User: A leucine on one helix of my target, a DUF1844 domain-containing protein from the Terrabacteria group, faces two loops of a nanobody. How do the chains fit together around it?

Target: MTMADNEPQEPHEQLADTVELLRWIIGVLGGSAWQNLGLIPNPATKKVARNLDDARLAIDAAASLIEHLKPRVDETERRELDTLLANLRLNFVEQQAKSEQPG

Starting nanobody: DVQLVESGGGLVQPGGSLRLSCAASGFTLSDQPQGWFRQAPGKEREFIGAIASRNGKEYYEVSEKGRFTISRDNSKNTLYLQMNSLRPEDTAVYYCAAALRTRDGMRKSYWGQGTLVTVSS

The two are predicted to dock like this:
């Protein structure tokens, strides 16, 4: 019995490769950041909720892992990683600014 | 067309100052968040800081705090980075980026082409 349809990448497909593992973990942290920025729903609750401390933690962790991944990938993927991190950081700033202006 | 164009780079001595500009066209800066990034030769692109949309609140990486200031002139649709007390390790290509809201509610980042800053004794 396989659980492949419910897993972020198939374990038997060489997820143990450290570069692929880094890609997978960065993706998970990015998703967590988007959820905690309040920009996508939590898949389990189907609700949108903002937790900026957790968003910041996810972004900082992803940035650290990206720093390790970038020397091991080509220039196209490095630019994509830069863009992902820019998206997360700019949206964090926007969401933080919104939380400081009560409606 | 969405476009970001950096300018103001050049050669400066250690301890000097520069002000970089990022002129935006095709969108209004005050409707979007923007930021400054840099990439030194042989190094990874790093985040310097950002400015929120309407309220203009600024955020900086801790290591850059106190030397760099982000500002925005909405009448010129231009973002600025004031850099003071420059050091040789500040030598890099400096990029601006903006995150524009798309119809699906997500934001997409657009980059400028970069402007080179060289700090050399």
């Amino acid at each position: 019995m396989t659980m492949a349809d419910n897993e972020p990448q198939e374990p038997h497909e060489q997820l143990a490769d450290t570069v692929e593992l880094l890609r997978w973990i960065i993706g998970v942290l990015g998703g967590s950041a988007w959820q905690n920025l309040g920009l996508i729903p939590n898949p389990a609750t189907k609700k949108v909720a903002r937790n900026l401390d957790d968003a910041r933690l996810a972004i900082d962790a992803a940035a650290s892992l990206i720093e390790h991944l970038k020397p091991r990938v080509d220039e196209t993927e490095r630019r994509e990683l830069d863009t992902l991190l820019a998206n997360l950081r700019l949206n964090f700033v926007e969401q933080q600014a919104k939380s400081e202006q009560p409606g | 067309d969405v476009q970001l164009v950096e300018s103001g780079g050049g050669l400066v001595q250690p301890g000097g100052s520069l002000r970089l500009s990022c002129a935006a066209s095709g969108f209004t800066l005050s409707d979007q968040p923007q930021g400054w990034f840099r990439q030194a030769p042989g190094k990874e692109r790093e985040f310097i800081g950002a400015i929120a949309s309407r309220n203009g609140k600024e955020y900086y990486e801790v290591s850059e705090k106190g030397r760099f200031t982000i500002s925005r002139d909405n009448s010129k649709n231009t973002l600025y980075l004031q850099m003071n007390s420059l050091r040789p390790e500040d030598t890099a290509v400096y990029y601006c980026a903006a995150a524009l809201r798309t119809r699906d509610g997500m934001r997409k980042s657009y980059w400028g082409q970069g402007t080179l800053v060289t700090v050399s004794s």

Reply: Numbering sequentially along each chain, that is target Leu90, which touches binder Pro33 in CDR1 and Ala99 in CDR3. CDR2 lies along the target from Val93 to Gln101, while the framework covers Asp82 to Arg89. Every structure and effect on binding here is a computational judgment of the interface, with nothing measured. The starting sequence is the working design until a variant outranks it.

User: Is it correct that Asn55Ser outperforms the working design?

Reply: No, predicted performance is on par. In CDR2, Asn55 rests against target Gln101, whereas the shorter serine only grazes it and target Ala97. That contact appears to matter little, and Asn55 stays.

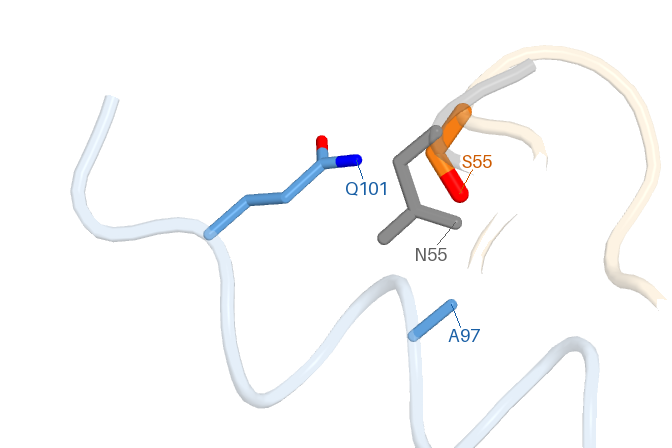
Asn55Ser near target Ala97 and Gln101, with the old side chain gray, the new one orange and target residues blue. Dashes in these pictures mark polar contacts in a single prediction; the text goes by what most predictions agree on, which may be fewer bonds.

User: How would Tyr59Val change the interaction?

Reply: It is predicted to make little difference, so Tyr59 stays. This CDR2 tyrosine lies against target Val93 and Gln96. Valine no longer reaches Gln96 but keeps the nonpolar contact with Val93, which may be enough.

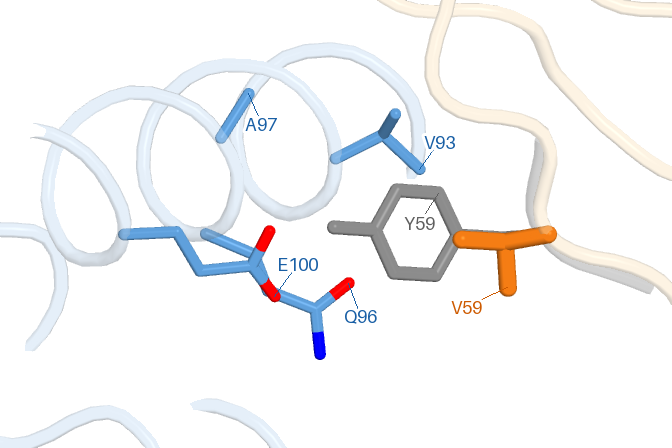
Tyr59Val beside target Val93, Gln96, Ala97 and Glu100.

User: Is Gly35Arg expected to enhance or reduce affinity?

Reply: It is expected to reduce it sharply, and is dropped. Gly35 in CDR1 just brushes target Leu90, and with arginine there is no reliable model of the complex. A long, charged side chain probably cannot fit beside that nonpolar surface.

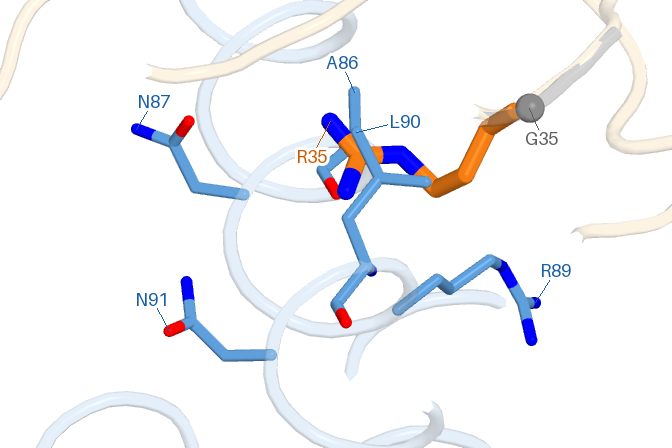
Gly35Arg laid onto the earlier design's pose, with target Ala86, Asn87, Arg89, Leu90 and Asn91.

User: True or false: Tyr59Phe strengthens binding.

Reply: False; predicted binding is essentially unchanged. Phenylalanine keeps the ring and its contacts with target Val93 and Gln96, suggesting that the hydroxyl is dispensable here. The working design keeps tyrosine.

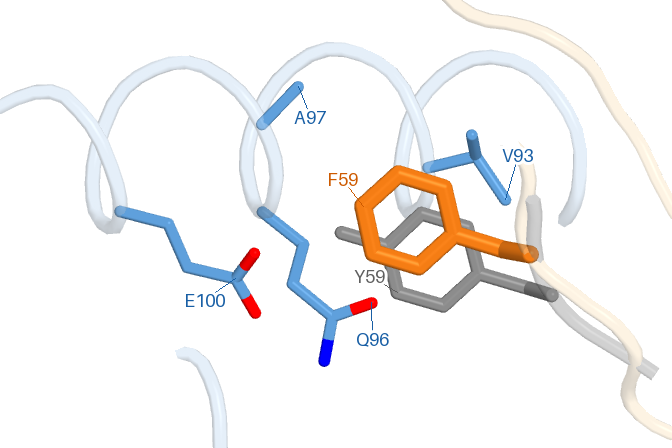
Tyr59Phe beside target Val93, Gln96, Ala97 and Glu100.

User: Does the Ser53Thr design outperform the working design?

Reply: No, the two are predicted to be level, and Ser53 stays. Threonine preserves both hydrogen bonds from this CDR2 position to target Glu94, one through the backbone, and adds packing against it. Binder Tyr59 gains contact with target Ala97 and a hydrogen bond to Glu100, but binder Arg54 approaches the likewise positive target Lys98. These effects may cancel.

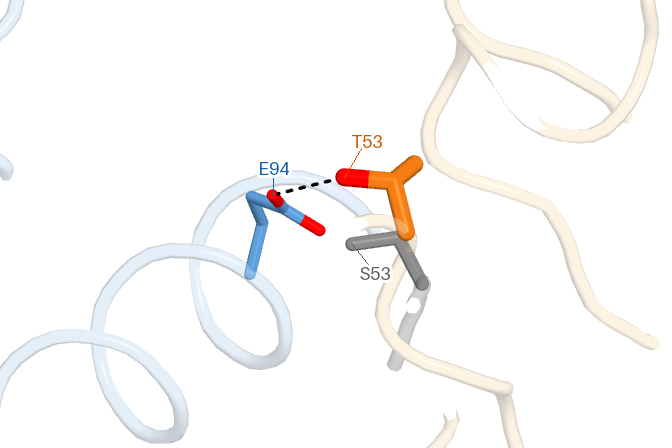
Ser53Thr next to target Glu94.

User: What would Gly35Trp do to the interaction?

Reply: It is predicted to weaken it greatly. Where glycine skims target Leu90, tryptophan leaves the nanobody without a dependable placement. Since both an aromatic and a charged replacement fare badly, size is the likely problem. Gly35 stays.

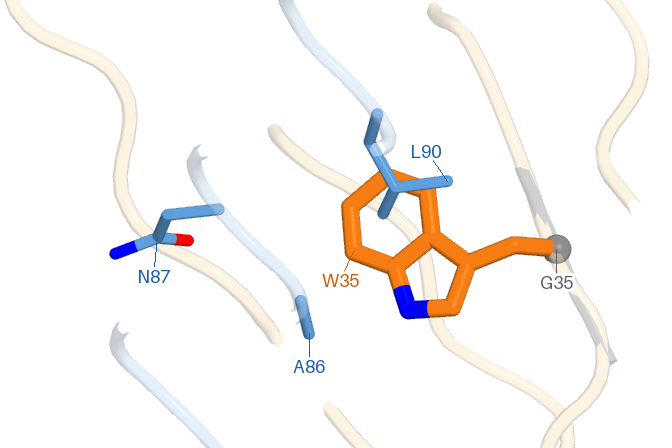
Gly35Trp laid onto the earlier design's pose, with target Ala86, Asn87 and Leu90.

User: Should Ala52Tyr raise or lower affinity?

Reply: It is expected to do neither, so Ala52 stays. In CDR2, tyrosine turns alanine's faint contacts with target Val93, Glu94 and Ala97 into full packing. Binder Arg54 also settles against target Ala97 and Lys98 and hydrogen-bonds to the Gln101 backbone. However, binder Ser53 loses its hydrogen bonds to Glu94, and binder Lys57 its salt bridge to target Glu100, apparently an even trade.

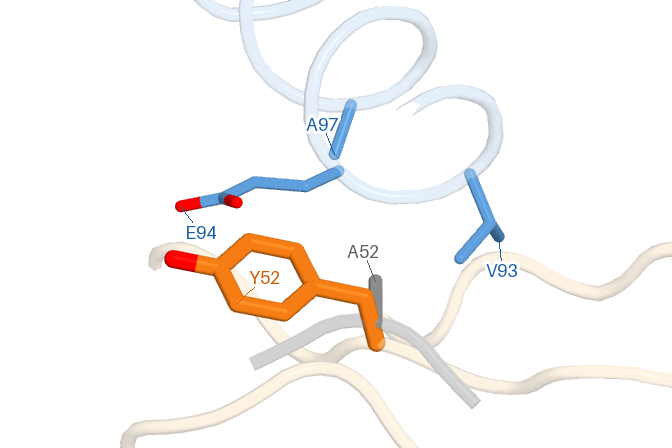
Ala52Tyr with target Val93, Glu94 and Ala97.

User: True or false: Ala97Val, in the binder's CDR3, tightens binding.

Reply: False; computed binding is about the same. Alanine grazes target Leu90, and valine grazes target Ala86 as well. The extra carbons seem to fit without making firm contact, and the replacement is not kept.

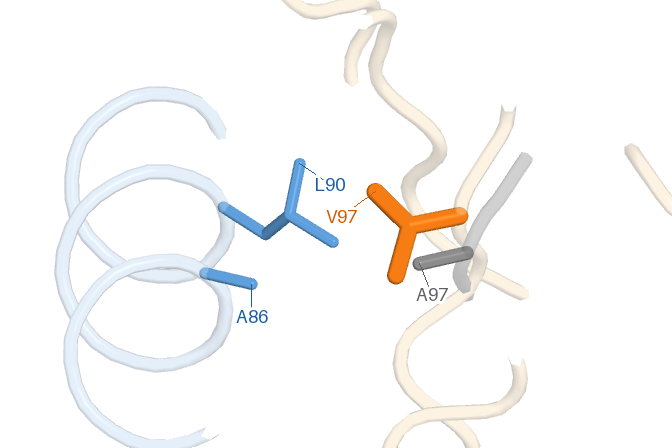
Binder Ala97Val near target Ala86 and Leu90.

User: Is it fair to say that Ser109Tyr beats the working design?

Reply: No, it is predicted to fall far behind, and is set aside. Ser109 in CDR3 sits against target Asn87 and hydrogen-bonds to it. Tyrosine yields no trustworthy bound arrangement, perhaps because its ring has no room so close to the helix.

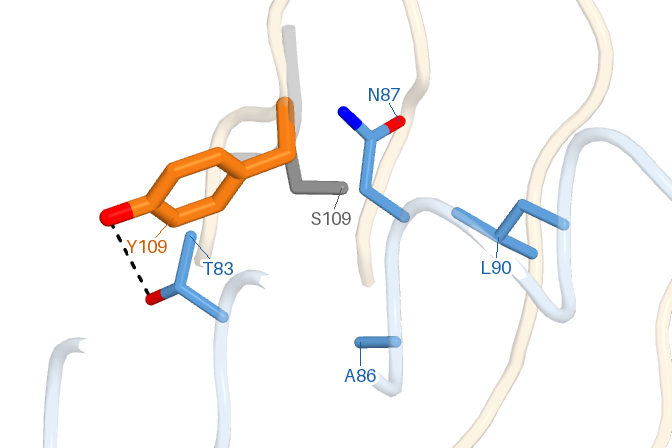
Ser109Tyr with target Thr83, Ala86, Asn87 and Leu90.

User: How would Ser109Arg affect the interaction?

Reply: It would weaken it, according to the prediction, so serine remains. With arginine replacing the serine against target Asn87, the complex is again uncertain. The penalty is smaller than for tyrosine, possibly because a flexible chain is easier to accommodate than a rigid ring.

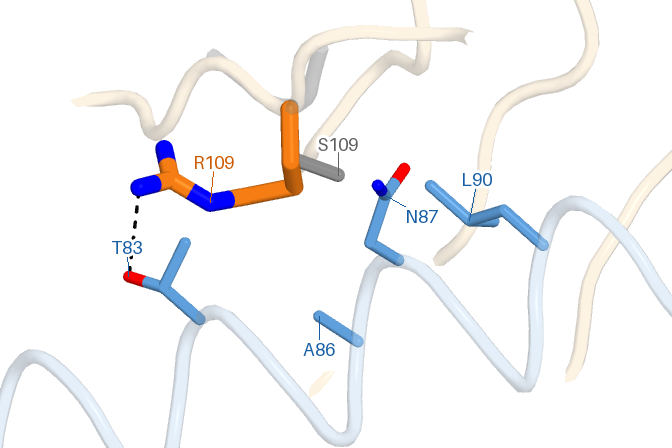
Ser109Arg with target Thr83, Ala86, Asn87 and Leu90.

User: Is Pro33Val likely to be affinity-enhancing or affinity-reducing?

Reply: It is expected to be enhancing. Proline in CDR1 contacts target Leu90 and Glu94, while valine lies against Leu90 and Val93. Those two nonpolar residues sit one helical turn apart, forming a patch that plausibly suits a small, branched hydrocarbon. Pro33Val joins the working design.

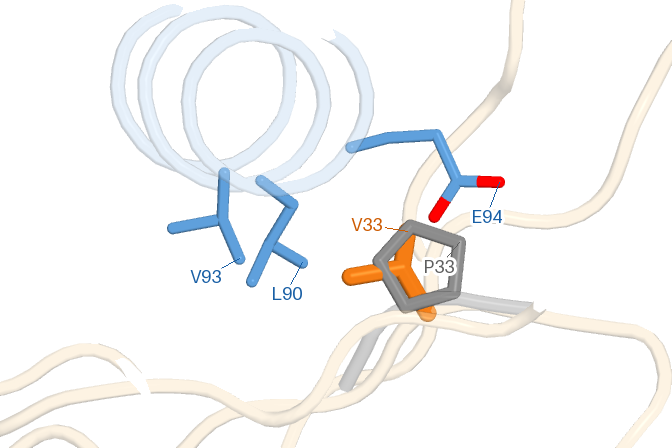
Pro33Val beside target Leu90, Val93 and Glu94.

User: True or false: adding Arg107Tyr strengthens binding.

Reply: False; modelled binding hardly moves, and Arg107 stays. This CDR3 arginine touches target Asn91 and forms a salt bridge with Glu94. Tyrosine keeps the first contact and exchanges the bridge for packing against target Trp34 and Leu39, plus a backbone hydrogen bond to Asn87. Meanwhile, binder Arg45 loses its packing and salt bridge with target Asp82, and binder Met106 leaves Trp34, which may offset the gains.

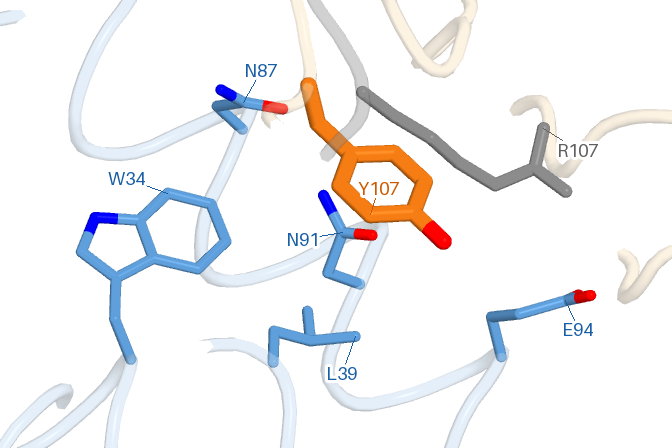
Arg107Tyr among target Trp34, Leu39, Asn87, Asn91 and Glu94.

User: Is it correct that Ala52Val outperforms the working design?

Reply: No, it is predicted to underperform, so alanine stays. Alanine lightly touches target Val93, Glu94 and Ala97, while the valine design cannot be placed with confidence. Size alone is a poor explanation, since tyrosine is tolerated in the Pro33 background. Branching close to the backbone may be responsible, but the contacts do not settle it.

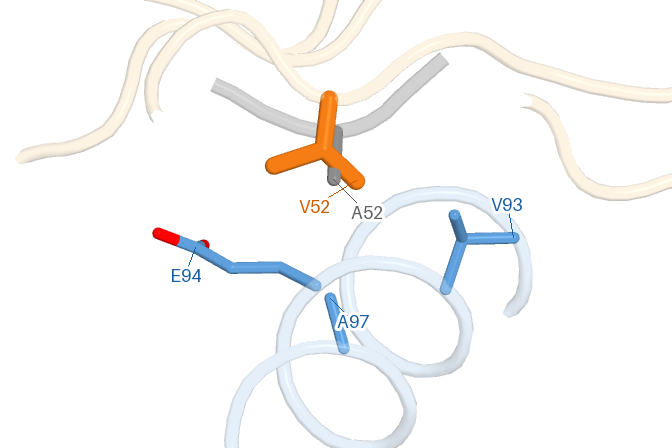
Ala52Val with target Val93, Glu94 and Ala97.

User: How would Ala99Lys change the interaction?

Reply: It is predicted to weaken it severely, and is dropped. The methyl group of Ala99 in CDR3 rests on target Leu90, and lysine gives no convincing complex. It probably crowds the leucine and brings a charge into nonpolar surroundings.

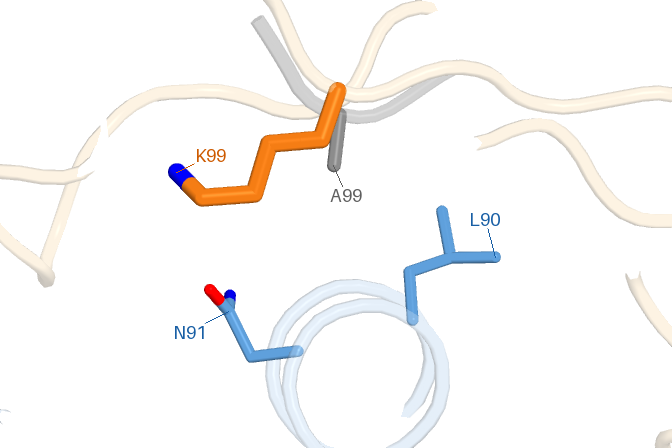
Ala99Lys near target Leu90 and Asn91.

User: With binder Val33 in place, should Gly35Trp enhance or reduce affinity?

Reply: A large reduction is expected again. Glycine still skims target Leu90, and tryptophan still gives no reliable placement. The nearby valine apparently opens no room for it, so Gly35 remains.

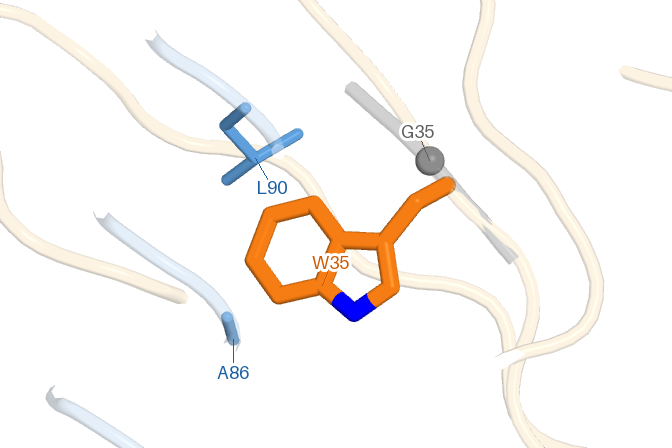
Gly35Trp near target Ala86 and Leu90.

User: True or false: Arg54Tyr strengthens binding.

Reply: True; predicted binding improves greatly. Arg54 in CDR2 has no consistent partner on the target. Tyrosine lies against target Ala97, Lys98 and Gln101, hydrogen-bonds to the Gln101 backbone, and bonds through its own backbone to Glu94. Binder Phe47, Ala52 and Tyr59 gain contacts with target Val93, Glu94 and Ala97 respectively, though binder Arg45 stops packing against Asp82. A neutral ring likely suits alanine and the hydrocarbon stem of lysine better than another positive charge does. Arg54Tyr is carried forward with Pro33Val.

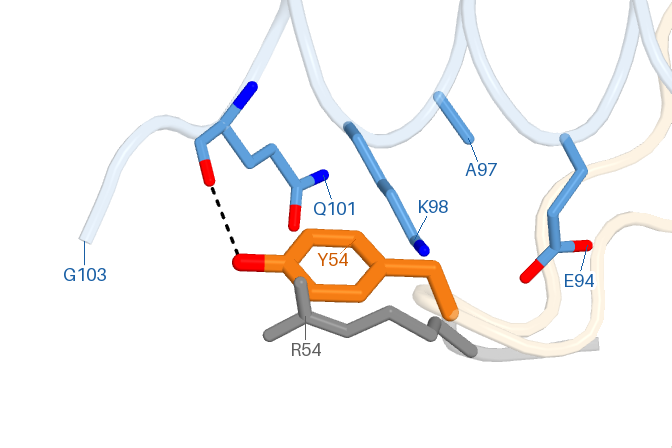
Arg54Tyr with target Glu94, Ala97, Lys98 and Gln101.

User: Does Ser109Ala outperform that working design?

Reply: Yes, it is predicted to bind better, and is kept. Alanine gives up serine's hydrogen bond to target Asn87 but stays against that residue, while binder Arg107 shifts its packing from target Asn91 to Leu39. Alongside the tyrosine and arginine results, this suggests that smallness matters more at position 109 than hydrogen bonding.

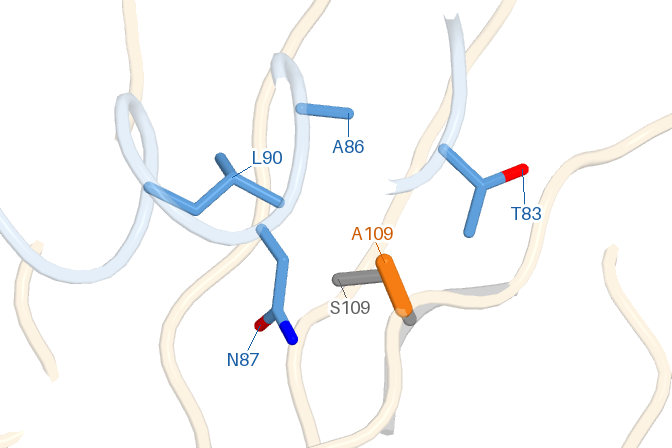
Ser109Ala with target Thr83, Ala86, Asn87 and Leu90.

User: Which design ranks highest overall?

Reply: Pro33Val/Arg54Tyr/Ser109Ala, which ranks far above the start and has a confidently predicted interface.

Its sequence: DVQLVESGGGLVQPGGSLRLSCAASGFTLSDQVQGWFRQAPGKEREFIGAIASYNGKEYYEVSEKGRFTISRDNSKNTLYLQMNSLRPEDTAVYYCAAALRTRDGMRKAYWGQGTLVTVSS

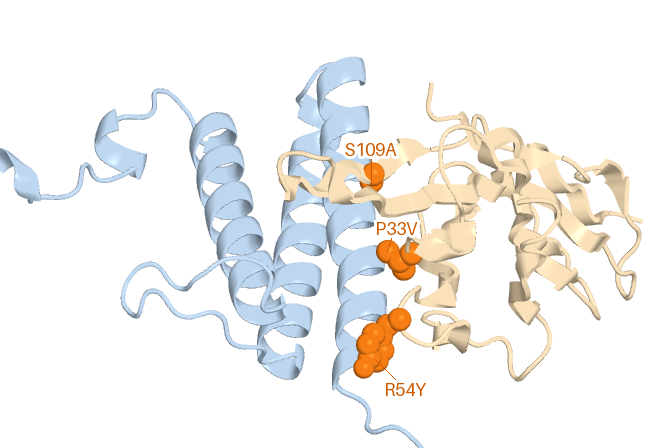
The whole final complex, with the target pale blue, the binder pale orange and the Pro33Val/Arg54Tyr/Ser109Ala side chains as orange spheres.

User: What does this target want from a binder?

Reply: The predictions favor a close, largely nonpolar fit along the helix bearing target Leu90. On the binder, that means valine at 33 against Leu90 and Val93, glycine at 35, and alanines at 99 and 109 facing Leu90 and Asn87. Farther along, beside target Ala97 and Lys98, they favor a neutral aromatic ring, tyrosine, at binder position 54.

Around this core, binder Phe37, Phe47 and Trp111 supply aromatic packing, Ser53 hydrogen-bonds to target Glu94, and binder Glu44, Lys57 and Glu61 pair with target Lys70, Glu100 and Arg56. Of these, only position 53 is varied, so the others' importance is inferred from the modelled structure.

The predictions argue against large side chains at binder positions 35 and 109, lysine at 99 and valine at 52. The replacements tried at 53, 55, 59, 97 and 107 are tolerated without benefit, so extra contacts alone do not assure better predicted binding.